The target is UPF0102 protein G4O08_08545 from an Anaerolineae bacterium: MSRARRKMGMWGEKVAAAYLAERGYEILERNVRNAEGELDIVAKQGDWIVFVEVKARGSQEFGSPEEALTVSKQDRLRKTAWAYLEERECLDALWRIDVVAIEGTQAGGVDRLEHYEYAVGGGMNP

The starting binder is a nanobody of 114 residues: DVQLQESGGGLVQAGGSLRLSCAASGSISSMNNVGWWRQAPGKEREFVARIVSGRTATLADSVKGRFTISIDSAENTLALQMNRLKPEDTAVYYCFAQSMNFYWGQGTQVTVSS

Computed backbone of the complex, before any changes:
């Protein structure tokens, strides 16, 4: 993984964490790994444990950061989240997986940020 | 995949009762969380009630003492008994089930007239 890509990801996660904190989320953990995969941000909103996948792209890049997650990635995120909850004996918690999509650069700041609640799973909308 | 289908919504006068039902294509009793949400026009979605691991009911403060949630394992349905309804209970009510996967219903309208 390139150094530039790693820095973009780290910047994006910091931006997403600040965004969530400003909106009353409690940031529990960042960059969690387990046997099933990785979780960018684990946060709490009221009674919900919220897993946030951060997708960041530079303003000079083509394409959109909010591109749909593949079925395979969604499945991996669900399994990773489940393992996290099981390890911490929190399977009784309400939980969901959100996406925060960010366009911008560390030097230029955030051009656009979108937060998609319930981005993984059966969805809230019919 | 588990599919959820709500029923039992409708129009009722304040002080009245209504029973919502949610039929599932998969085992409700095997889910870690099953429950109900609601969303009134122009408002954010609101937690109503859930059953944790098929055993323990948790209800929002706004509905405690008025609503009861239950599972019928034989019929594989989740029910919400709503008593002493108020106009502020007017909303679309959504059934929700969660284990490793999330499942949501399409919603059923409840309208409480004064």
């Amino acid at each position: 993984m390139s150094r530039a890509r790693r820095k973009m990801g780290m910047w994006g996660e910091k931006v997403a964490a600040a965004y969530l904190a400003e909106r009353g989320y409690e940031i529990l953990e960042r960059n969690v790994r387990n046997a099933e995969g990785e979780l960018d941000i684990v946060a709490k909103q009221g009674d919900w444990i919220v897993f946030v996948e951060v997708k960041a792209r530079g303003s000079q890049e083509f394409g959109s950061p909010e591109e749909a997650l593949t079925v395979s990635k969604q499945d991996r995120l669900r399994k990773t989240a489940w393992a996290y909850l099981e390890e911490r004996e929190c399977l009784d918690a309400l939980w969901r997986i959100d996406v925060v999509a960010i366009e911008g650069t560390q030097a230029g700041g955030v051009d656009r940020l979108e937060h998609y609640e319930y981005a993984v799973g059966g969805g809230m909308n019919p | 995949d588990v599919q959820l289908q709500e029923s039992g919504g409708g129009l009722v006068q304040a002080g009245g009762s209504l029973r919502l039902s949610c039929a599932a294509s998969g085992s409700i009793s095997s889910m870690n969380n099953v429950g109900w949400w609601r969303q009134a026009p122009g408002k954010e979605r609101e937690f109503v009630a859930r059953i944790v691991s098929g055993r323990t009911a948790t209800l929002a403060d706004s509905v405690k003492g008025r609503f009861t949630i239950s599972i019928d394992s034989a019929e594989n349905t989740l029910a919400l008994q709503m008593n002493r309804l108020k106009p502020e209970d007017t909303a679309v009510y959504y059934c929700f089930a969660q284990s490793m996967n999330f499942y949501w219903g399409q919603g059923t309208q409840v309208t409480v007239s004064s």

Residues are numbered sequentially along each chain, with no antibody numbering scheme. Nothing here is measured in a lab: the structures and every outcome come from computational prediction.

The site on the target includes a helical face with R78, K79 and W82, strand residues W48 and W95, a loop running through L91, D92, A93 and L94, and a glycine-rich tail from Y118 onward. The nanobody's CDR1 and CDR2 meet the D92 loop, while CDR3 reaches across the helix, W95 and the tail. Its framework residues W37, R45, F47 and W104 add further packing. This design is the first running best, and each variant is built on the running best and compared with it.

With R50K/S53R, predicted affinity decreases. In CDR2, R50 donates a hydrogen bond to the backbone of target D92 and lies against target L94, while S53 hydrogen-bonds to D92. The variant cannot be placed on the target with confidence. Added positive charge near an aspartate looks attractive, but lysine lacks arginine's flat bonding group, and arginine may be too long to replace a serine.

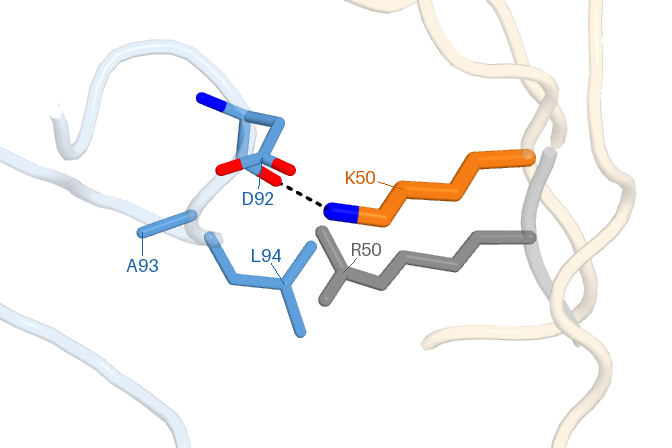
R50K beside target D92, A93 and L94, with the old side chain gray, the new one orange and target residues blue. Dashes in these pictures mark polar contacts in a single prediction; only those that persist from model to model count as bonds in the text.

V52M/S53N also weakens the modelled interaction. Binder V52 rests against target D92, next to the hydrogen bond from S53. Both replacements are longer and might crowd the aspartate, though the pose is too uncertain to show this.

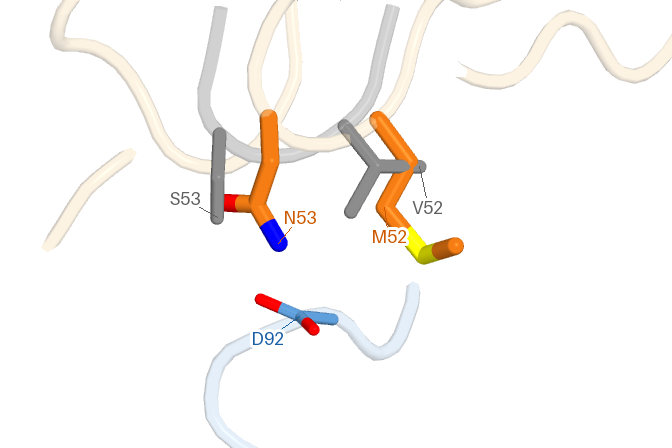
V52M and S53N next to target D92.

F102S brings a large increase in predicted affinity and becomes the running best. The CDR3 phenylalanine packs on target W95, R96, V120 and G121 and pairs its backbone with G122, whereas serine only grazes W95, G121 and G122. Elsewhere, binder N33 gains a hydrogen bond to the backbone of target D92, binder W37 meets target L94, and binder F96 settles on target W48. The nanobody's R45 and F47 lose their packing. Removing the ring seems to let the rest of the interface seat better, so a residue with many contacts can still be a burden.

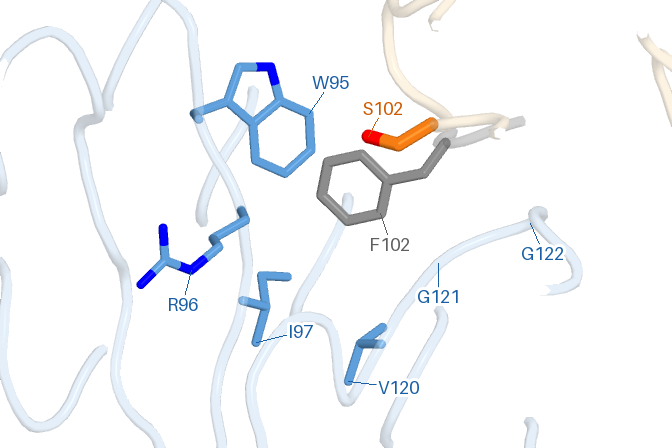
F102S among target W95, R96, I97, V120, G121 and G122.

The modelled interaction gets much weaker with F96Y/S102F, and no reliable pose emerges. This variant restores the ring at 102 and adds a hydroxyl to the CDR3 residue that lies on target W48. Undoing the previous gain plausibly accounts for much of the loss, so the tyrosine's own effect is unknown.

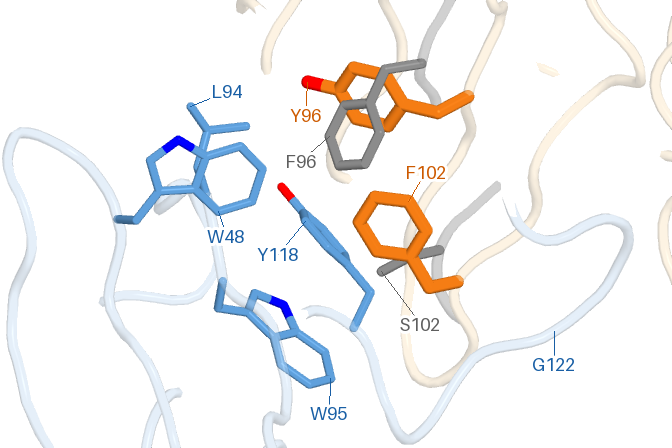
S102F and F96Y with target W48, L94, W95, Y118 and G122.

For S53N/F96W/N101Q, predicted affinity decreases sharply. Each edit enlarges a binder side chain that already has a partner: S53 bonds to target D92, F96 packs on target W48, and N101 bonds to target R78. These contacts may leave little spare room, but without a trustworthy pose the loss cannot be traced to any one of them.

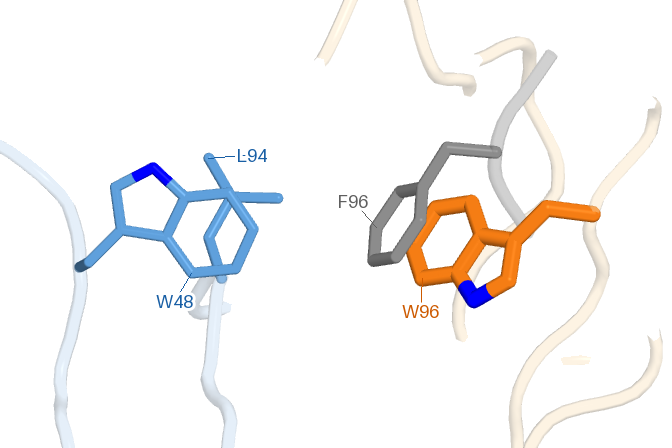
F96W near target W48 and L94.

N32Y/S102T/Y103H makes the modelled interaction far weaker. N32 in CDR1 sits against target L91, while in CDR3, S102 lightly touches target W95 and the tail, and Y103 brushes target G123. A bulky ring at 32 or a branched side chain at 102 could disturb the fit, but the variant's placement is unresolved.

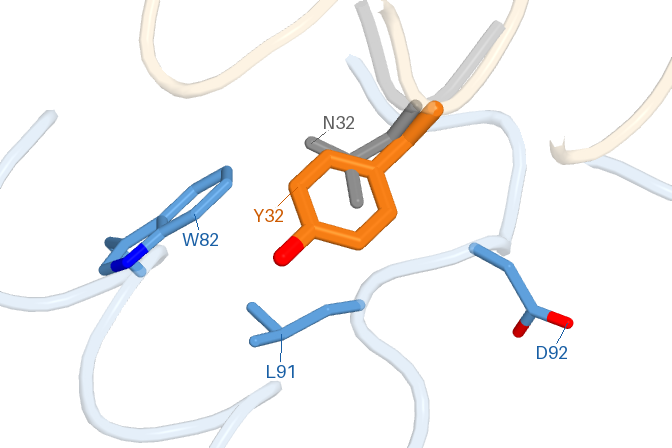
N32Y beside target W82, L91 and D92.

S53P alone causes a large drop in predicted affinity. Proline has neither a hydroxyl nor a backbone NH to donate, and the hydrogen bond to target D92 disappears. The nanobody shifts, and its R55 forms a salt bridge with D92 while its N32 and Y94 find target W82 and M124. These do not make up for what goes: binder N33 and W37 leave target L94, and binder F96 leaves W48. The serine probably helps anchor the pose, although proline may also distort CDR2.

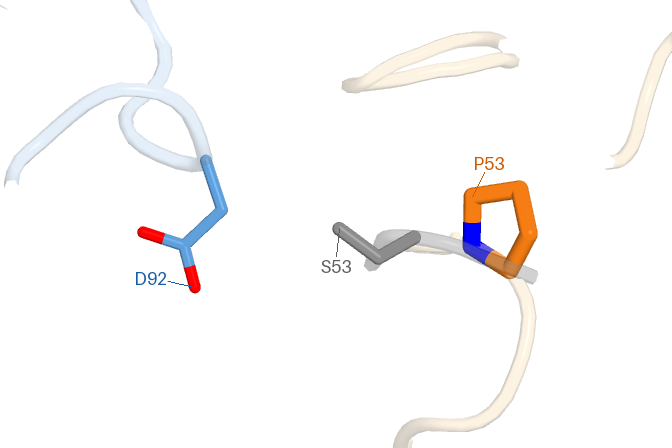
S53P next to target D92.

With T58I/S99G/M100Y, predicted affinity increases, and all three edits are carried forward. Binder position 58 has no lasting contact before or after, and 99 only skims target W82 and W95 as either serine or glycine. The visible difference is at 100 in CDR3, where methionine covers target K79 and W82 and tyrosine also reaches R78. An aromatic ring suits a surface made of a tryptophan and the long stems of basic residues. That is a plausible source of the gain, though the edits are not tested separately.

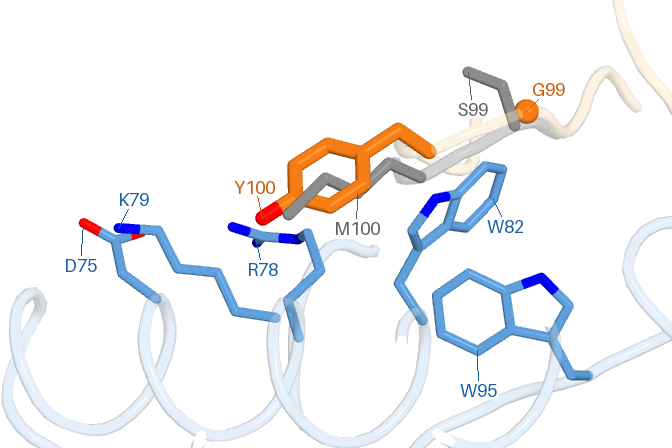
M100Y and S99G with target D75, R78, K79, W82 and W95.

F96P leaves the modelled interaction much weaker, with no dependable pose. Proline removes the ring that packs on target W48 and constrains the backbone at the base of CDR3. Either could explain the loss, and as a single edit it shows that this position is sensitive.

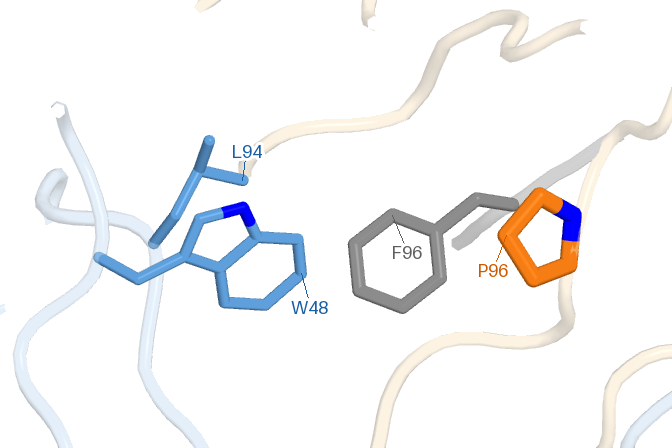
F96P near target W48 and L94, with the variant laid onto the earlier design's pose.

Predicted affinity is essentially unchanged by A57T, so the running best stays. Neither alanine nor threonine at this CDR2 position keeps a contact with the target, which fits the neutral result.

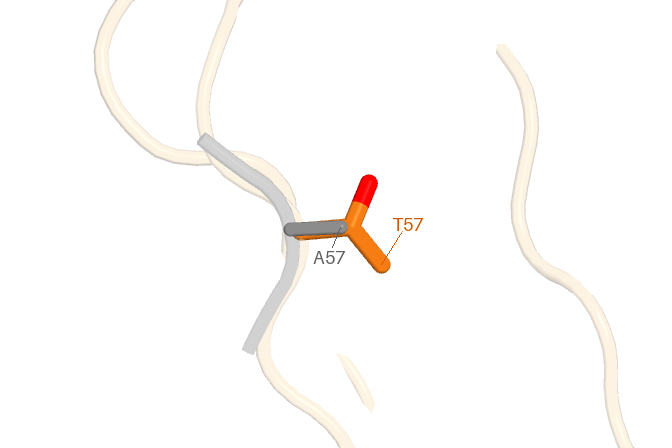
A57T, with no target residue close enough to be drawn.

Y100I/S102F lowers predicted affinity substantially. Isoleucine retains target W82 but loses R78 and K79. Phenylalanine at 102 does more than the serine, packing on target Y118 and making backbone hydrogen bonds with G122 and G123. Yet binder F96 moves from target W48 to L94, binder W37 loses L94, and binder N32 loses a hydrogen bond to target D92, although binder R50 regains its bond to that residue's backbone. This partly reverses the rearrangement seen with F102S, suggesting again that the ring unseats other contacts. Reduced coverage of the helix may add to the cost.

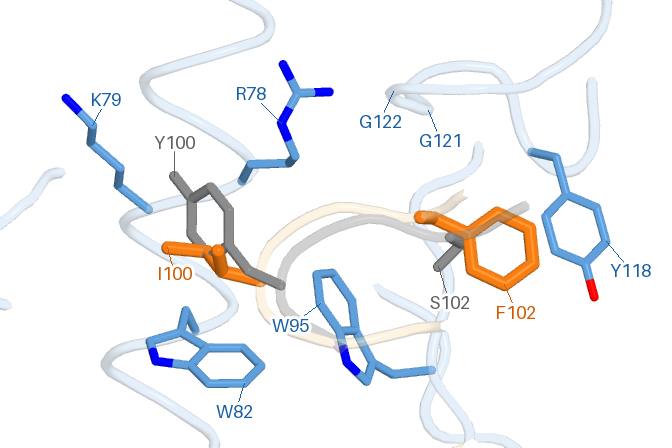
Y100I and S102F with target R78, K79, W82, W95, Y118, G121 and G122.

The modelled interaction gets stronger with A57T/N101F, which becomes the running best. Binder T57 still stays clear of the target. In CDR3, position 101 trades a hydrogen bond to target R78 for packing on both R78 and G122. A flat ring can lie along an arginine and approach a glycine backbone closely. Since A57T is neutral alone, the gain most likely comes from N101F.

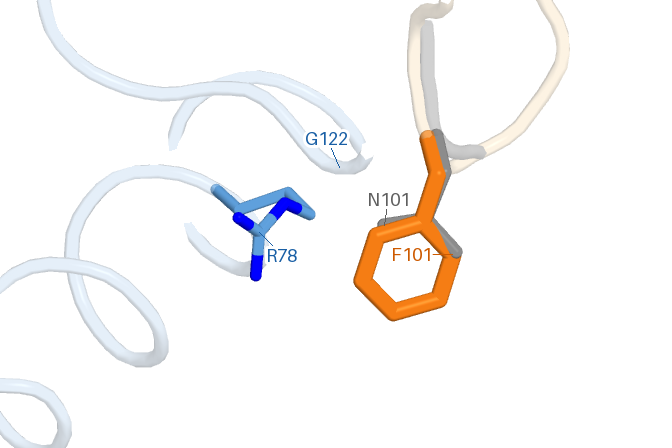
N101F with target R78 and G122.

N32E/F96K/G99D produces a steep decrease in predicted affinity, and the binding pose is uncertain. Binder N32 packs on target L91 and hydrogen-bonds to D92, so glutamate would bring like charges together. Lysine replaces the ring on target W48, and aspartate puts a charge beside target W82 and W95. All three look poorly matched, but their effects cannot be separated.

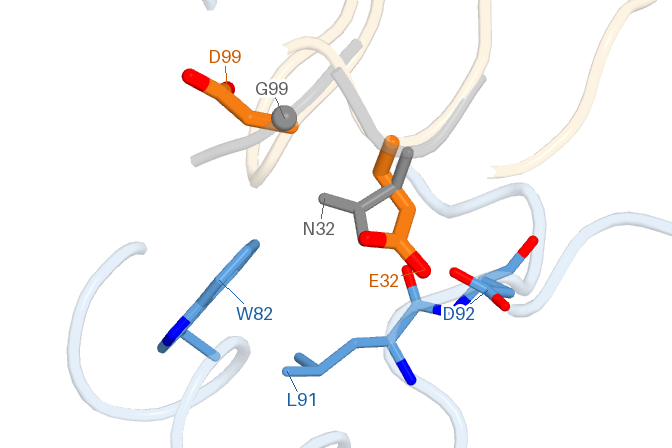
N32E and G99D near target W82, L91 and D92, with the variant laid onto the earlier design's pose.

With N33Y/F101G, the modelled interaction becomes far weaker. N33 in CDR1 hydrogen-bonds to the backbone of target D92 and A93 and rests on L94, a compact arrangement that tyrosine is unlikely to reproduce. Glycine at 101 removes the ring that lies on target R78 and G122. Both may matter, and there is no firm pose to decide between them.

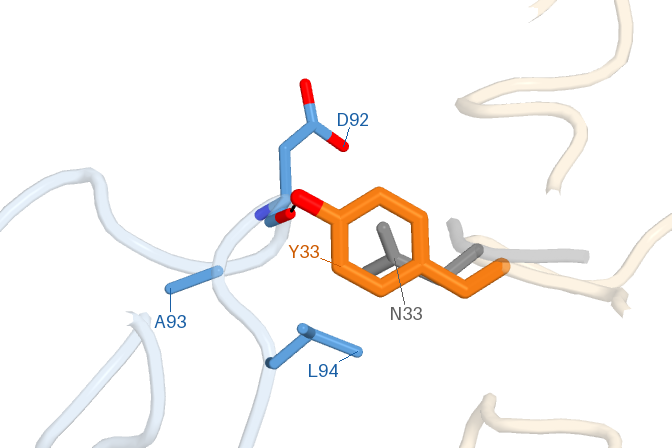
N33Y beside target D92, A93 and L94.

Predicted affinity decreases greatly with G99W. Despite its size, the tryptophan touches target W82 and W95 only lightly, as glycine does. Binder N32 loses both its packing on target L91 and its bond to D92, and a new salt bridge between binder R50 and target D47 does not compensate. The added bulk appears to displace CDR1 without gaining useful packing.

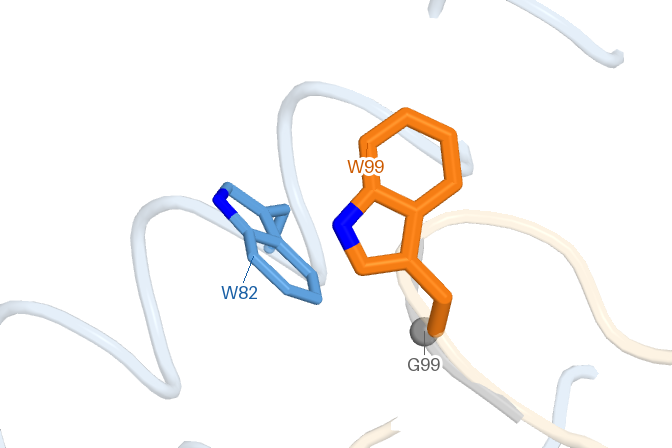
G99W next to target W82.

N32Q/F96L/Y103D gives a weaker modelled interaction. Glutamine packs on target L91 and D92 but lacks the asparagine's hydrogen bond. Leucine makes only glancing contact with target W48 and L94, and aspartate only brushes the tail where binder Y103 packs on G122 and G123. Binder F101 and S102 also lose their hold on target G122, by packing and a backbone hydrogen bond respectively. The loss may be spread over all these loosened contacts.

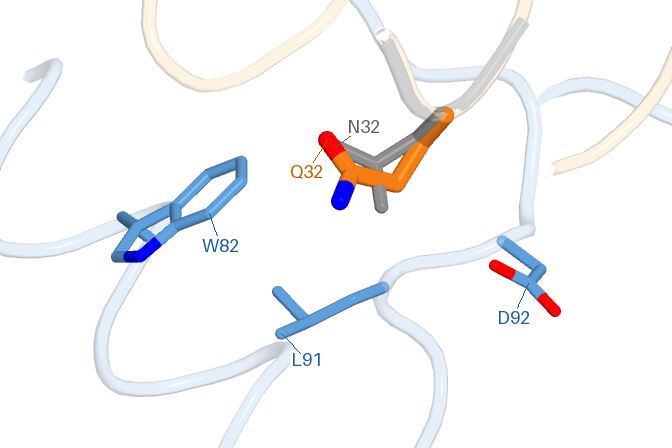
N32Q with target W82, L91 and D92.

For Q98L/G99Y, predicted affinity falls a long way. Q98 in CDR3 packs on target W95 and hydrogen-bonds to its backbone. Leucine packs on target L94 and W95, but its side chain cannot make that bond. Tyrosine gains packing on target W82, while binder N32 loses target L91, as it does with G99W. The missing bond and the bulk at 99 are both plausible causes.

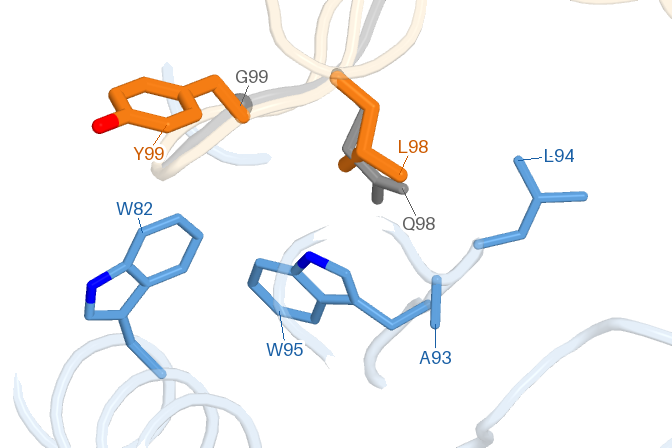
Q98L and G99Y with target W82, A93, L94 and W95.

The best design overall carries A57T/T58I/S99G/M100Y/N101F/F102S. It has a confidently modelled interface and a far higher predicted affinity than the start: DVQLQESGGGLVQAGGSLRLSCAASGSISSMNNVGWWRQAPGKEREFVARIVSGRTTILADSVKGRFTISIDSAENTLALQMNRLKPEDTAVYYCFAQGYFSYWGQGTQVTVSS

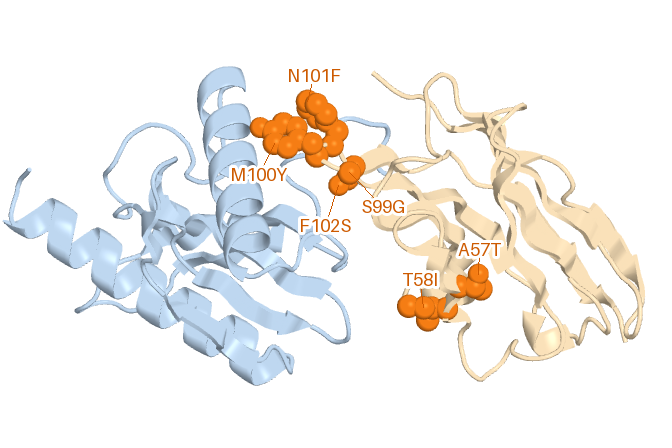
The whole final complex, with the target pale blue, the binder pale orange and side chains that differ from the start as orange spheres.

Against this target, the predictions favor compact polar side chains at the D92 loop. Binder N32 and S53 hydrogen-bond to target D92, and N33 bonds to the loop's backbone, supported by V52 on D92 and R50 on L94. Binder Q98 adds a bond to the backbone of target W95. Variants that lengthen these residues or remove their bonding groups all fare worse, though only position 53 is tested alone.

The predictions also favor aromatic rings at particular places: binder F96 and W37 on target W48, Y100 on target R78, K79 and W82, F101 on target R78 and G122, and Y103 and W104 along the target's tail. Between these rings, binder positions 99 and 102 do best small, as glycine and serine, and the serine at 102 gives the clearest single gain. Positions 57 and 58 make no lasting contact. The things to avoid are large rings at 99 or 102, proline at 53 or 96 and, more tentatively, any other replacement of F96 or new charges at the interface. A new contact is worth little if it costs the nanobody its hold on target W48 and the D92 loop.